Side-chain replacements in a nanobody designed against a Sphingomonas MarR family regulator

The target is a MarR family winged helix-turn-helix transcriptional regulator from Sphingomonas sp.

Target sequence: MTAPAPAETPAMEAADYRGLADFRYHVRRFFAFSEETTKKAGVAPAQYQAMLAIRAHDEARPMSVSVLADRLFIKLNSAVELAQRLETAGMVERKRSSRDHRRIELALTALGALMIEQLAALHLDEHRRGLAELARIVSELGMF

Starting nanobody, numbered sequentially along the chain: EVQLVESGGGLVQAGGSLRLSCVASGISISNDLLAWYRQPPGNERDWVATIEGSSTSYADSVKGRFTVSRDNAKNTLYLQMNSLEPEDTATYYCWDANNMIWGQGTLVTVSS

Predicted complex (target, then binder):
Amino acid sequence: MTAPAPAETPAMEAADYRGLADFRYHVRRFFAFSEETTKKAGVAPAQYQAMLAIRAHDEARPMSVSVLADRLFIKLNSAVELAQRLETAGMVERKRSSRDHRRIELALTALGALMIEQLAALHLDEHRRGLAELARIVSELGMF
Amino acid sequence: EVQLVESGGGLVQAGGSLRLSCVASGISISNDLLAWYRQPPGNERDWVATIEGSSTSYADSVKGRFTVSRDNAKNTLYLQMNSLEPEDTATYYCWDANNMIWGQGTLVTVSS
């Protein structure tokens, strides 16, 4: 078996430009859907992402503000501000960790839990509708 | 038509009381998680109180002064607001979390 050839500057074809454009269009459509959907529920997109991260958290360590910052790929002070806004919105509360009483963790309130369940279901449904389109775009770009 | 309609807002002096009502039509709210929110002028909507079954919870800023309740026979959510302060001035909204429906809001103005 021969080793793969070193990467070359690819010859660009019209379909390559369409594939790149279509991928960016698909991503922008999904973000536009998310912005509209969260707005109707009275939540900013960043708040939705934070609630999703808190709901999806499945690790032994508590969901702290620093863990949230890492999961959202944002600075710590931004995560602090976001957590405070979520508290004011009634979606999140701070609790002493049951695993380490010296640690404060973020948890969804009953309202937050119901909200994220409904919003996440809408987002998942939109992903399913777009899945075939995404698969075609990825195939056109040679990513499979 | 499914809707939530708030009423009972108005102008009140500091220290006074108001009772807000939220009447649901087209849906039953008897098993729903319901909440009151308020939007001060130029600000975002802030959570005020939640009721689910007999369980209630309140934002720290209103604890001891506000009471949320519901009358399932009248399909109505209430907010009793006592010892009102100028900082309570806002448009108050009811929210049905199960159906993801907001009311249109009722304005409460607390003058000093």
């Amino acid at each position: 078996m021969t080793a793969p050839a070193p990467a070359e500057t690819p010859a660009m074809e019209a379909a390559d430009y369409r594939g790149l454009a279509d991928f960016r269009y698909h991503v922008r459509r999904f973000f536009a859907f998310s912005e509209e959907t969260t707005k109707k529920a009275g939540v900013a997109p960043a708040q939705y992402q934070a609630m999703l991260a808190i709901r999806a958290h499945d690790e032994a360590r508590p969901m702290s503000v620093s863990v949230l910052a890492d999961r959202l790929f944002i600075k710590l002070n931004s995560a602090v501000e976001l957590a405070q806004r979520l508290e004011t919105a009634g979606m999140v509360e701070r609790k002493r960790s049951s695993r380490d009483h010296r640690r404060i963790e973020l948890a969804l309130t009953a309202l937050g839990a119901l909200m994220i369940e409904q919003l996440a279901a809408l987002h998942l449904d939109e992903h399913r509708r777009g899945l075939a389109e995404l698969a075609r775009i990825v195939s056109e770009l040679g990513m499979f | 038509e499914v809707q939530l309609v708030e009423s009972g807002g108005g102008l009140v002096q500091a220290g006074g009381s108001l009772r807000l009502s939220c009447v649901a039509s087209g849906i039953s709210i008897s098993n729903d998680l319901l909440a009151w929110y308020r939007q001060p002028p130029g600000n975002e909507r802030d959570w005020v109180a939640t009721i689910e079954g007999s369980s209630t919870s309140y934002a720290d800023s209103v604890k001891g002064r506000f009471t949320v309740s519901r009358d399932n026979a009248k399909n109505t959510l209430y907010l009793q607001m006592n010892s009102l302060e100028p900082e309570d001035t806002a448009t108050y909204y009811c929210w049905d979390a199960n159906n993801m429906i907001w009311g249109q809001g009722t304005l409460v103005t607390v003058s000093s």

All structures and effects described here come from computer prediction, and none is an experimental measurement.

The first step makes the replacement N99G in CDR3 of the binder, and the variant scores level with the starting design. Neither asparagine nor glycine holds a steady contact with the target here, so removing the side chain takes away no evident interaction. The starting design remains the template, the best design so far and the one on which the next replacement is made.

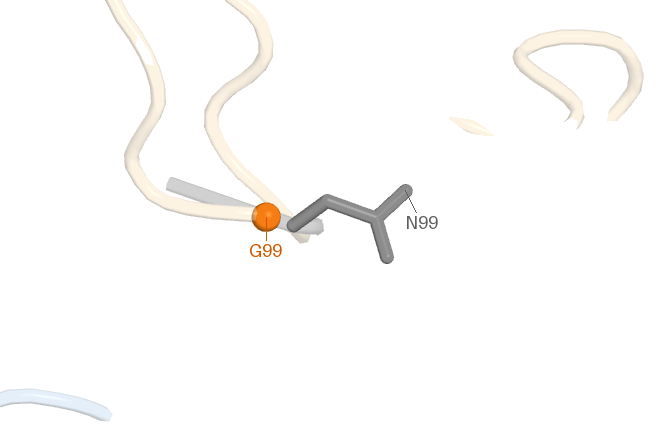
N99G, with no target residue near enough to draw; close-ups show the old side chain in gray, the new one in orange and target residues in blue. Each close-up shows one of several predicted models, with close polar atoms joined by dashes; only those that persist from model to model count as bonds in the text.

N98A, at the neighboring CDR3 position, is predicted to diminish binding. The asparagine rests against target L114 while its backbone forms a hydrogen bond to target Q118. Alanine keeps that bond but loses L114, and a new contact between binder W95 and target L111 apparently does not compensate. The side chain at 98 therefore seems to contribute something of its own, and N98 is retained.

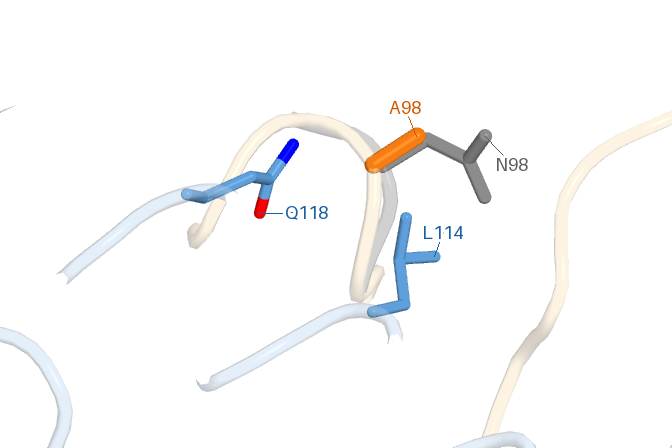
N98A beside target L114 and Q118.

In CDR1, L33Y scores far below the template. The leucine lies against target A110, L111 and L114, a nonpolar helical surface well suited to an aliphatic side chain. With tyrosine, the complex can no longer be modelled reliably, so its new contacts are unknown. A long, rigid ring with a polar tip may be hard to accommodate here. The replacement is dropped.

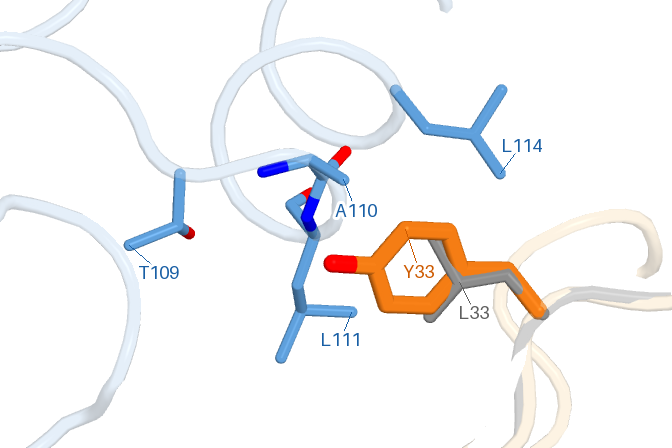
L33Y, laid onto the earlier design's pose, with target T109, A110, L111 and L114.

The CDR2 replacement T50V is predicted to diminish binding sharply, and is not kept. The threonine only grazes target L111, and the valine variant has no dependable position on the target. The two side chains are nearly the same size and differ by a hydroxyl in place of a methyl. That hydroxyl may matter to the binder's local structure, but so slight a contact does not explain the result.

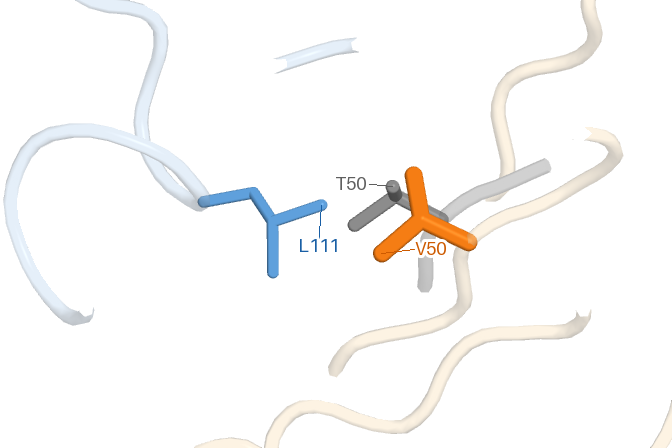
T50V near target L111.

With L33D, the design scores far below the template, and its placement on the target becomes uncertain. Aspartate puts a short, negatively charged side chain where leucine meets target A110, L111 and L114. These residues offer no partner for a carboxylate, so shielding it from water would probably be costly. L33 stays.

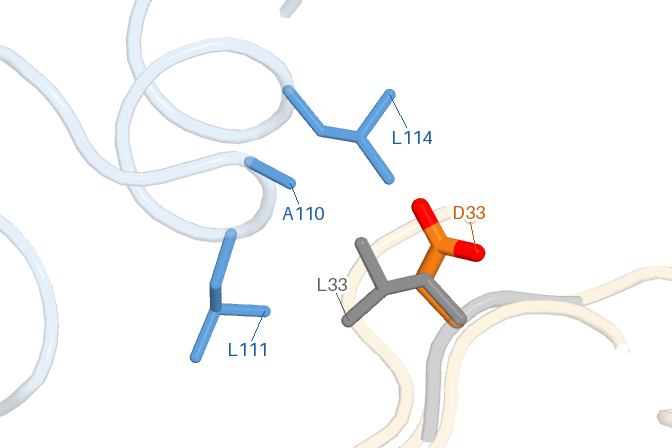
L33D with target A110, L111 and L114.

N98G scores below the template and is set aside. The asparagine's contact with target L114 and its backbone hydrogen bond to target Q118 cannot be traced in the variant, whose binding arrangement is unresolved. Taken with N98A, this suggests that shortening the side chain at 98 is unfavorable. Glycine may also make the loop more flexible.

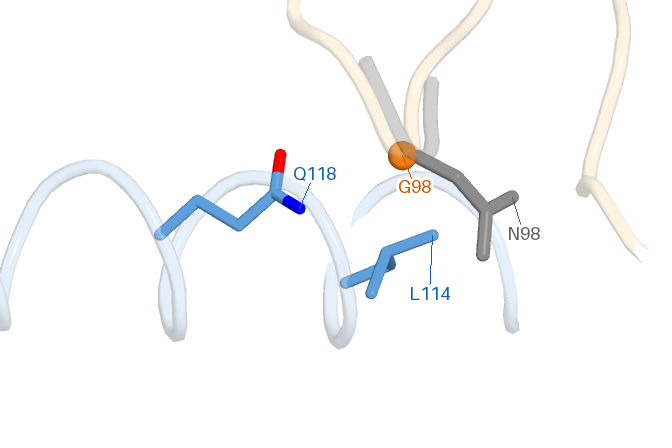
N98G beside target L114 and Q118.

A large drop in predicted binding follows E52V in CDR2. The glutamate makes only glancing contact with target A110, and the valine variant yields no trustworthy model of the complex. Exchanging a flexible, charged side chain for a branched, nonpolar one could alter the loop, but the contacts leave the loss unexplained. The template keeps E52.

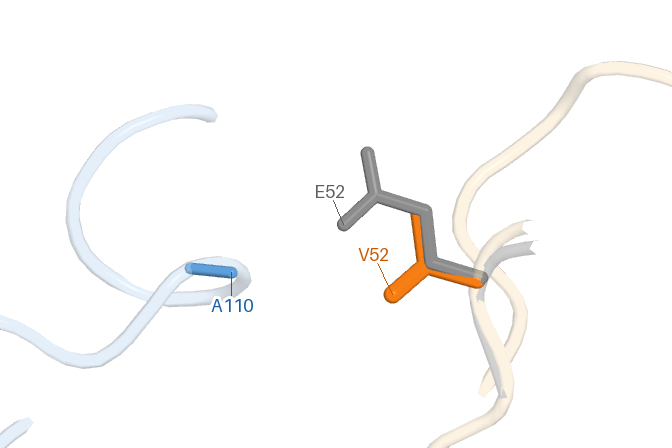
E52V, laid onto the earlier design's pose, near target A110.

The next step, M100S in CDR3, scores far below the template. Methionine reaches target Q118 and L119 with a long, mostly nonpolar side chain, whereas the serine variant cannot be placed on the target with confidence. A small hydroxyl-bearing residue would leave much of that surface uncovered, which suggests that position 100 needs nonpolar bulk. Serine is not adopted.

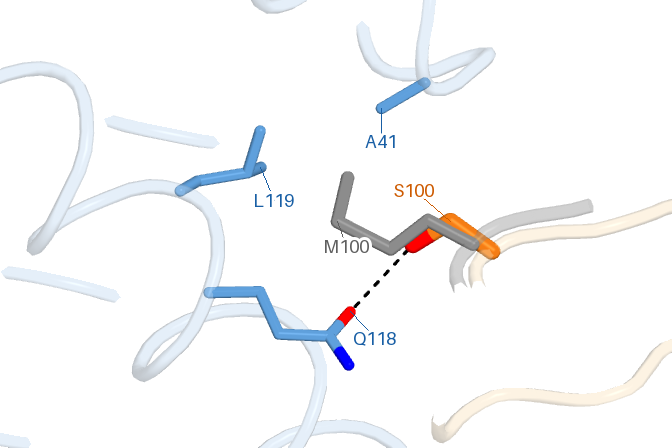
M100S with target A41, Q118 and L119.

N99H is predicted to boost binding, and the variant becomes the template. Histidine, like the asparagine before it, makes no persistent contact with the target, so the contacts do not account for the gain. An indirect effect on the shape of CDR3 is possible. Since glycine was neutral here, the benefit appears to come from introducing histidine more than from removing asparagine.

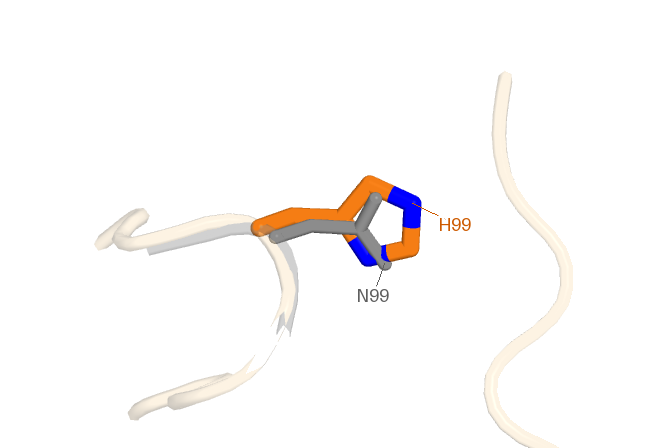
N99H, with no target residue close enough to be drawn.

On the N99H template, the CDR1 replacement A35L scores far lower and is discarded. The alanine just brushes target L111, and with leucine the predicted complex is too uncertain to interpret. Although leucine suits a nonpolar partner chemically, it is considerably larger than alanine. The likely reading is that there is little spare room at this position.

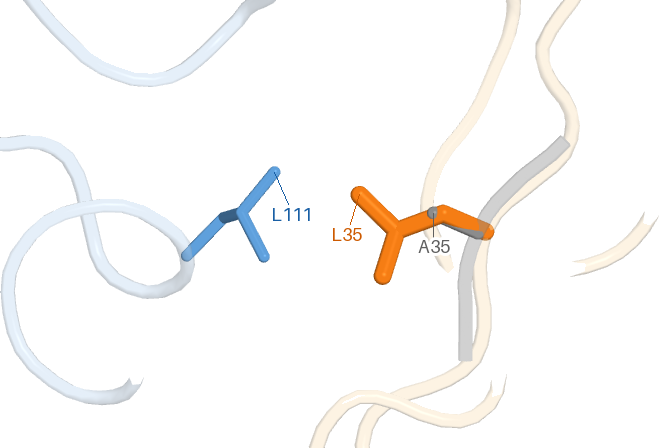
A35L near target L111.

W95Y, in CDR3, scores above the template. In the N99H design, the tryptophan lies against target A41 and M115. Tyrosine gives up those contacts and meets target L111, while the backbone of binder A97 recovers a hydrogen bond to target Q118 that was present in the starting design. The smaller side chain may let CDR3 settle more comfortably against the target. The template is now N99H+W95Y.

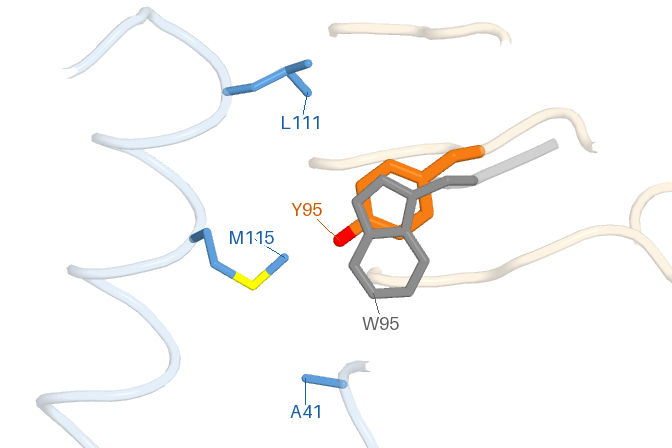
W95Y among target A41, L111 and M115.

A97I, also in CDR3, is predicted to diminish binding. The alanine contacts target L114 and forms the backbone hydrogen bond to target Q118. Isoleucine preserves both and reaches target L111 and M115 as well, but binder Y95 loses its own contact with L111. The larger residue seems to compete with its neighbor for the same surface, so a wider reach need not mean a better fit. A97 is retained.

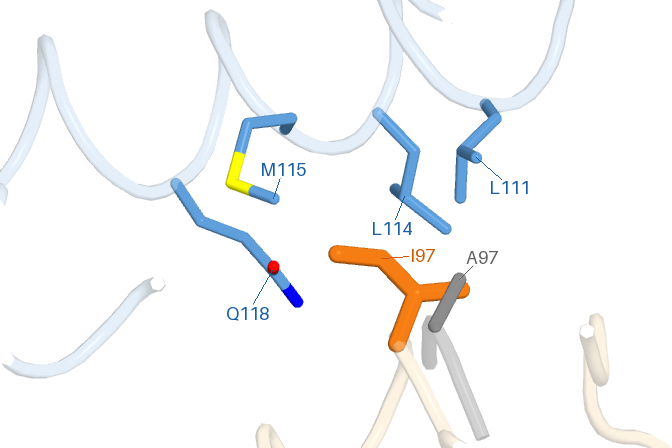
A97I with target L111, L114, M115 and Q118.

Y95K leaves predicted binding essentially unchanged. The tyrosine's contact with target L111 gives way to a marginal one between lysine and target M115, and binder T50 now rests against L111, which may offset the loss. An aromatic ring is thus apparently dispensable at 95, and the earlier gain may owe more to removing the bulky tryptophan than to anything particular to tyrosine. With no improvement, the template keeps Y95.

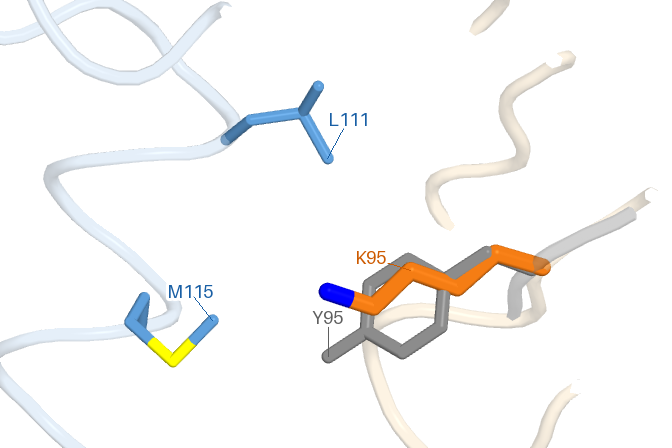
Y95K near target L111 and M115.

The replacement L33P scores below the template and is not carried forward. In this template the leucine touches target A110 and L111, whereas proline touches only target L114. Proline is nonpolar, but it has a shorter reach, restricts the backbone and lacks an amide hydrogen. The loss may reflect poorer coverage of the target helix, an altered CDR1 conformation, or both.

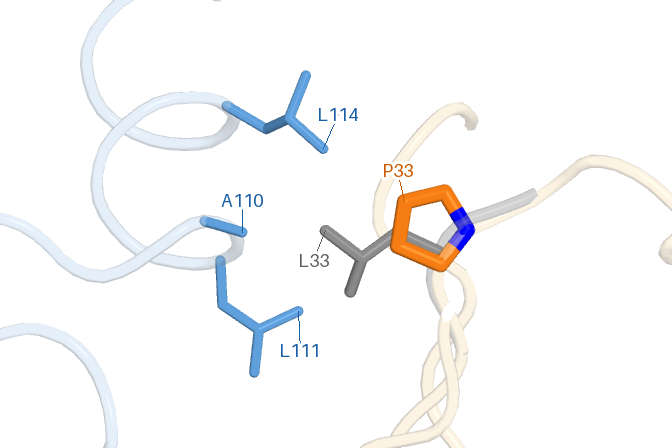
L33P with target A110, L111 and L114.

For M100I, the prediction is a boost in binding. Methionine contacts target Q118 and L119; isoleucine keeps Q118, releases L119 and engages target A41 and M115. The gain comes even though binder Y37 loses contact with target L111. A compact, branched side chain appears to fit this largely nonpolar site better than flexible methionine, consistent with the need for nonpolar bulk inferred from M100S. The template becomes N99H+W95Y+M100I.

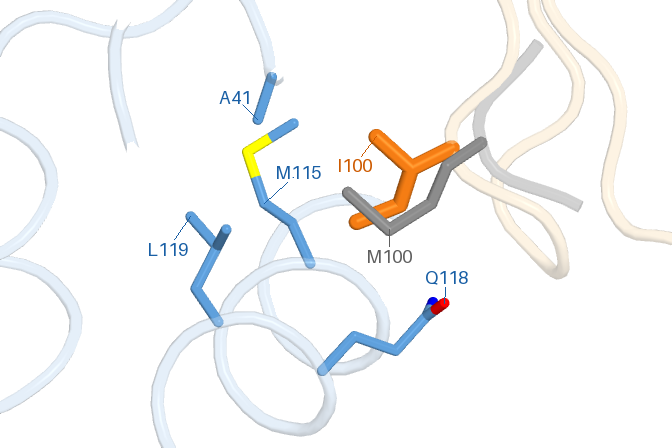
M100I among target A41, M115, Q118 and L119.

A97P scores below this template. Proline keeps the alanine's contact with target L114 and adds target L111, but the backbone hydrogen bond to target Q118 disappears. Elsewhere in the binder, Y37 regains L111 and Y95 meets target M115, while I100 loses M115. The missing bond may contribute, although A97I kept it and also scored lower. Both variants disturb neighboring contacts, which suggests that this position suits a small residue, and alanine stays.

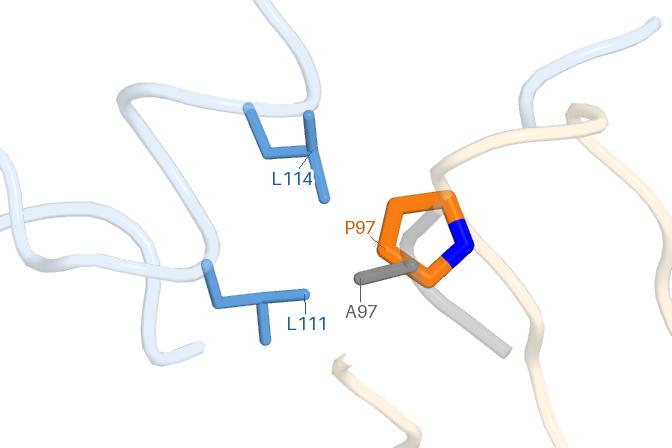
A97P beside target L111 and L114.

L33V scores about the same as the template, which is left as it is. Leucine here spans target A110, L111 and L114, whereas the shorter valine reaches only L114. Binder Y37 and T50 both pick up contacts with L111, perhaps making up the difference. Proline also reached only L114 yet scored lower, so its penalty may stem from backbone constraint or from the absence of such compensation. Across the variants tried, position 33 appears to prefer an open-chain aliphatic residue.

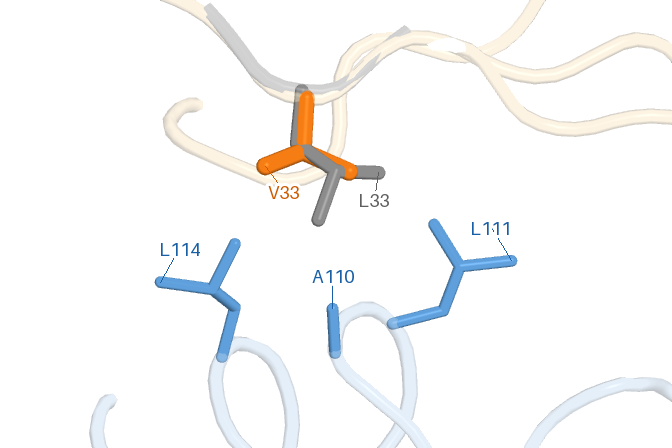
L33V with target A110, L111 and L114.

The best design overall is N99H+W95Y+M100I. It scores far above the starting nanobody, and its interface is predicted with confidence.

Final sequence: EVQLVESGGGLVQAGGSLRLSCVASGISISNDLLAWYRQPPGNERDWVATIEGSSTSYADSVKGRFTVSRDNAKNTLYLQMNSLEPEDTATYYCYDANHIIWGQGTLVTVSS

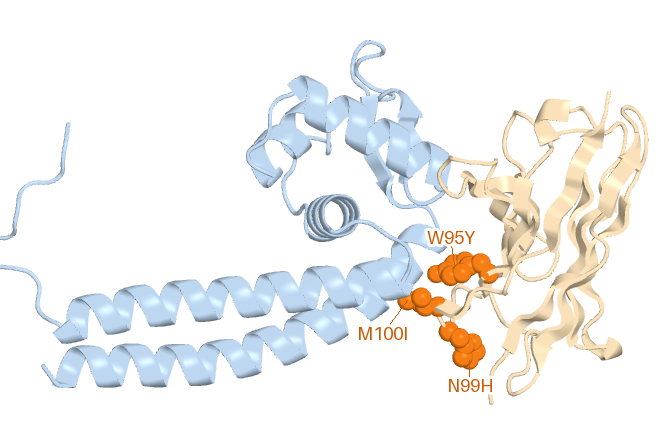
The whole final complex, with the target in pale blue, the binder in pale orange and the side chains that differ from the start as orange spheres.

The predictions favor a binder that covers the helical surface of target A110, L111, L114, M115 and Q118, together with nearby A41, using mostly nonpolar side chains of well-matched size. In the final model, binder L33 spans A110, L111 and L114, while binder A35 and Y95 meet L111. Binder A97 rests on L114 and hydrogen-bonds through its backbone to Q118, and binder I100 contacts A41, M115 and Q118.

The binder's framework supplies a more polar part of the modelled interface. Binder E44 and D46 form salt bridges with target R85, which also hydrogen-bonds to the backbone of binder R45. Binder W47 makes a backbone-to-backbone hydrogen bond with target T88 and lies against target A89 and G90, while binder Y37 and W102 hydrogen-bond to the backbones of target A89 and A41, respectively. These positions were not varied, so the value of their acidic and aromatic side chains is inferred from the model alone.

Among the binder positions tested, the predictions favor leucine or valine at 33, alanine at 35 and 97, tyrosine or lysine over tryptophan at 95, and isoleucine at 100. They also favor H99 and the retention of T50, E52 and N98, although none of these makes a firm target contact in the final model. They disfavor tyrosine, aspartate or proline at 33, added bulk at 35 or 97, valine at 50 or 52, a shortened side chain at 98, and a small polar residue at 100.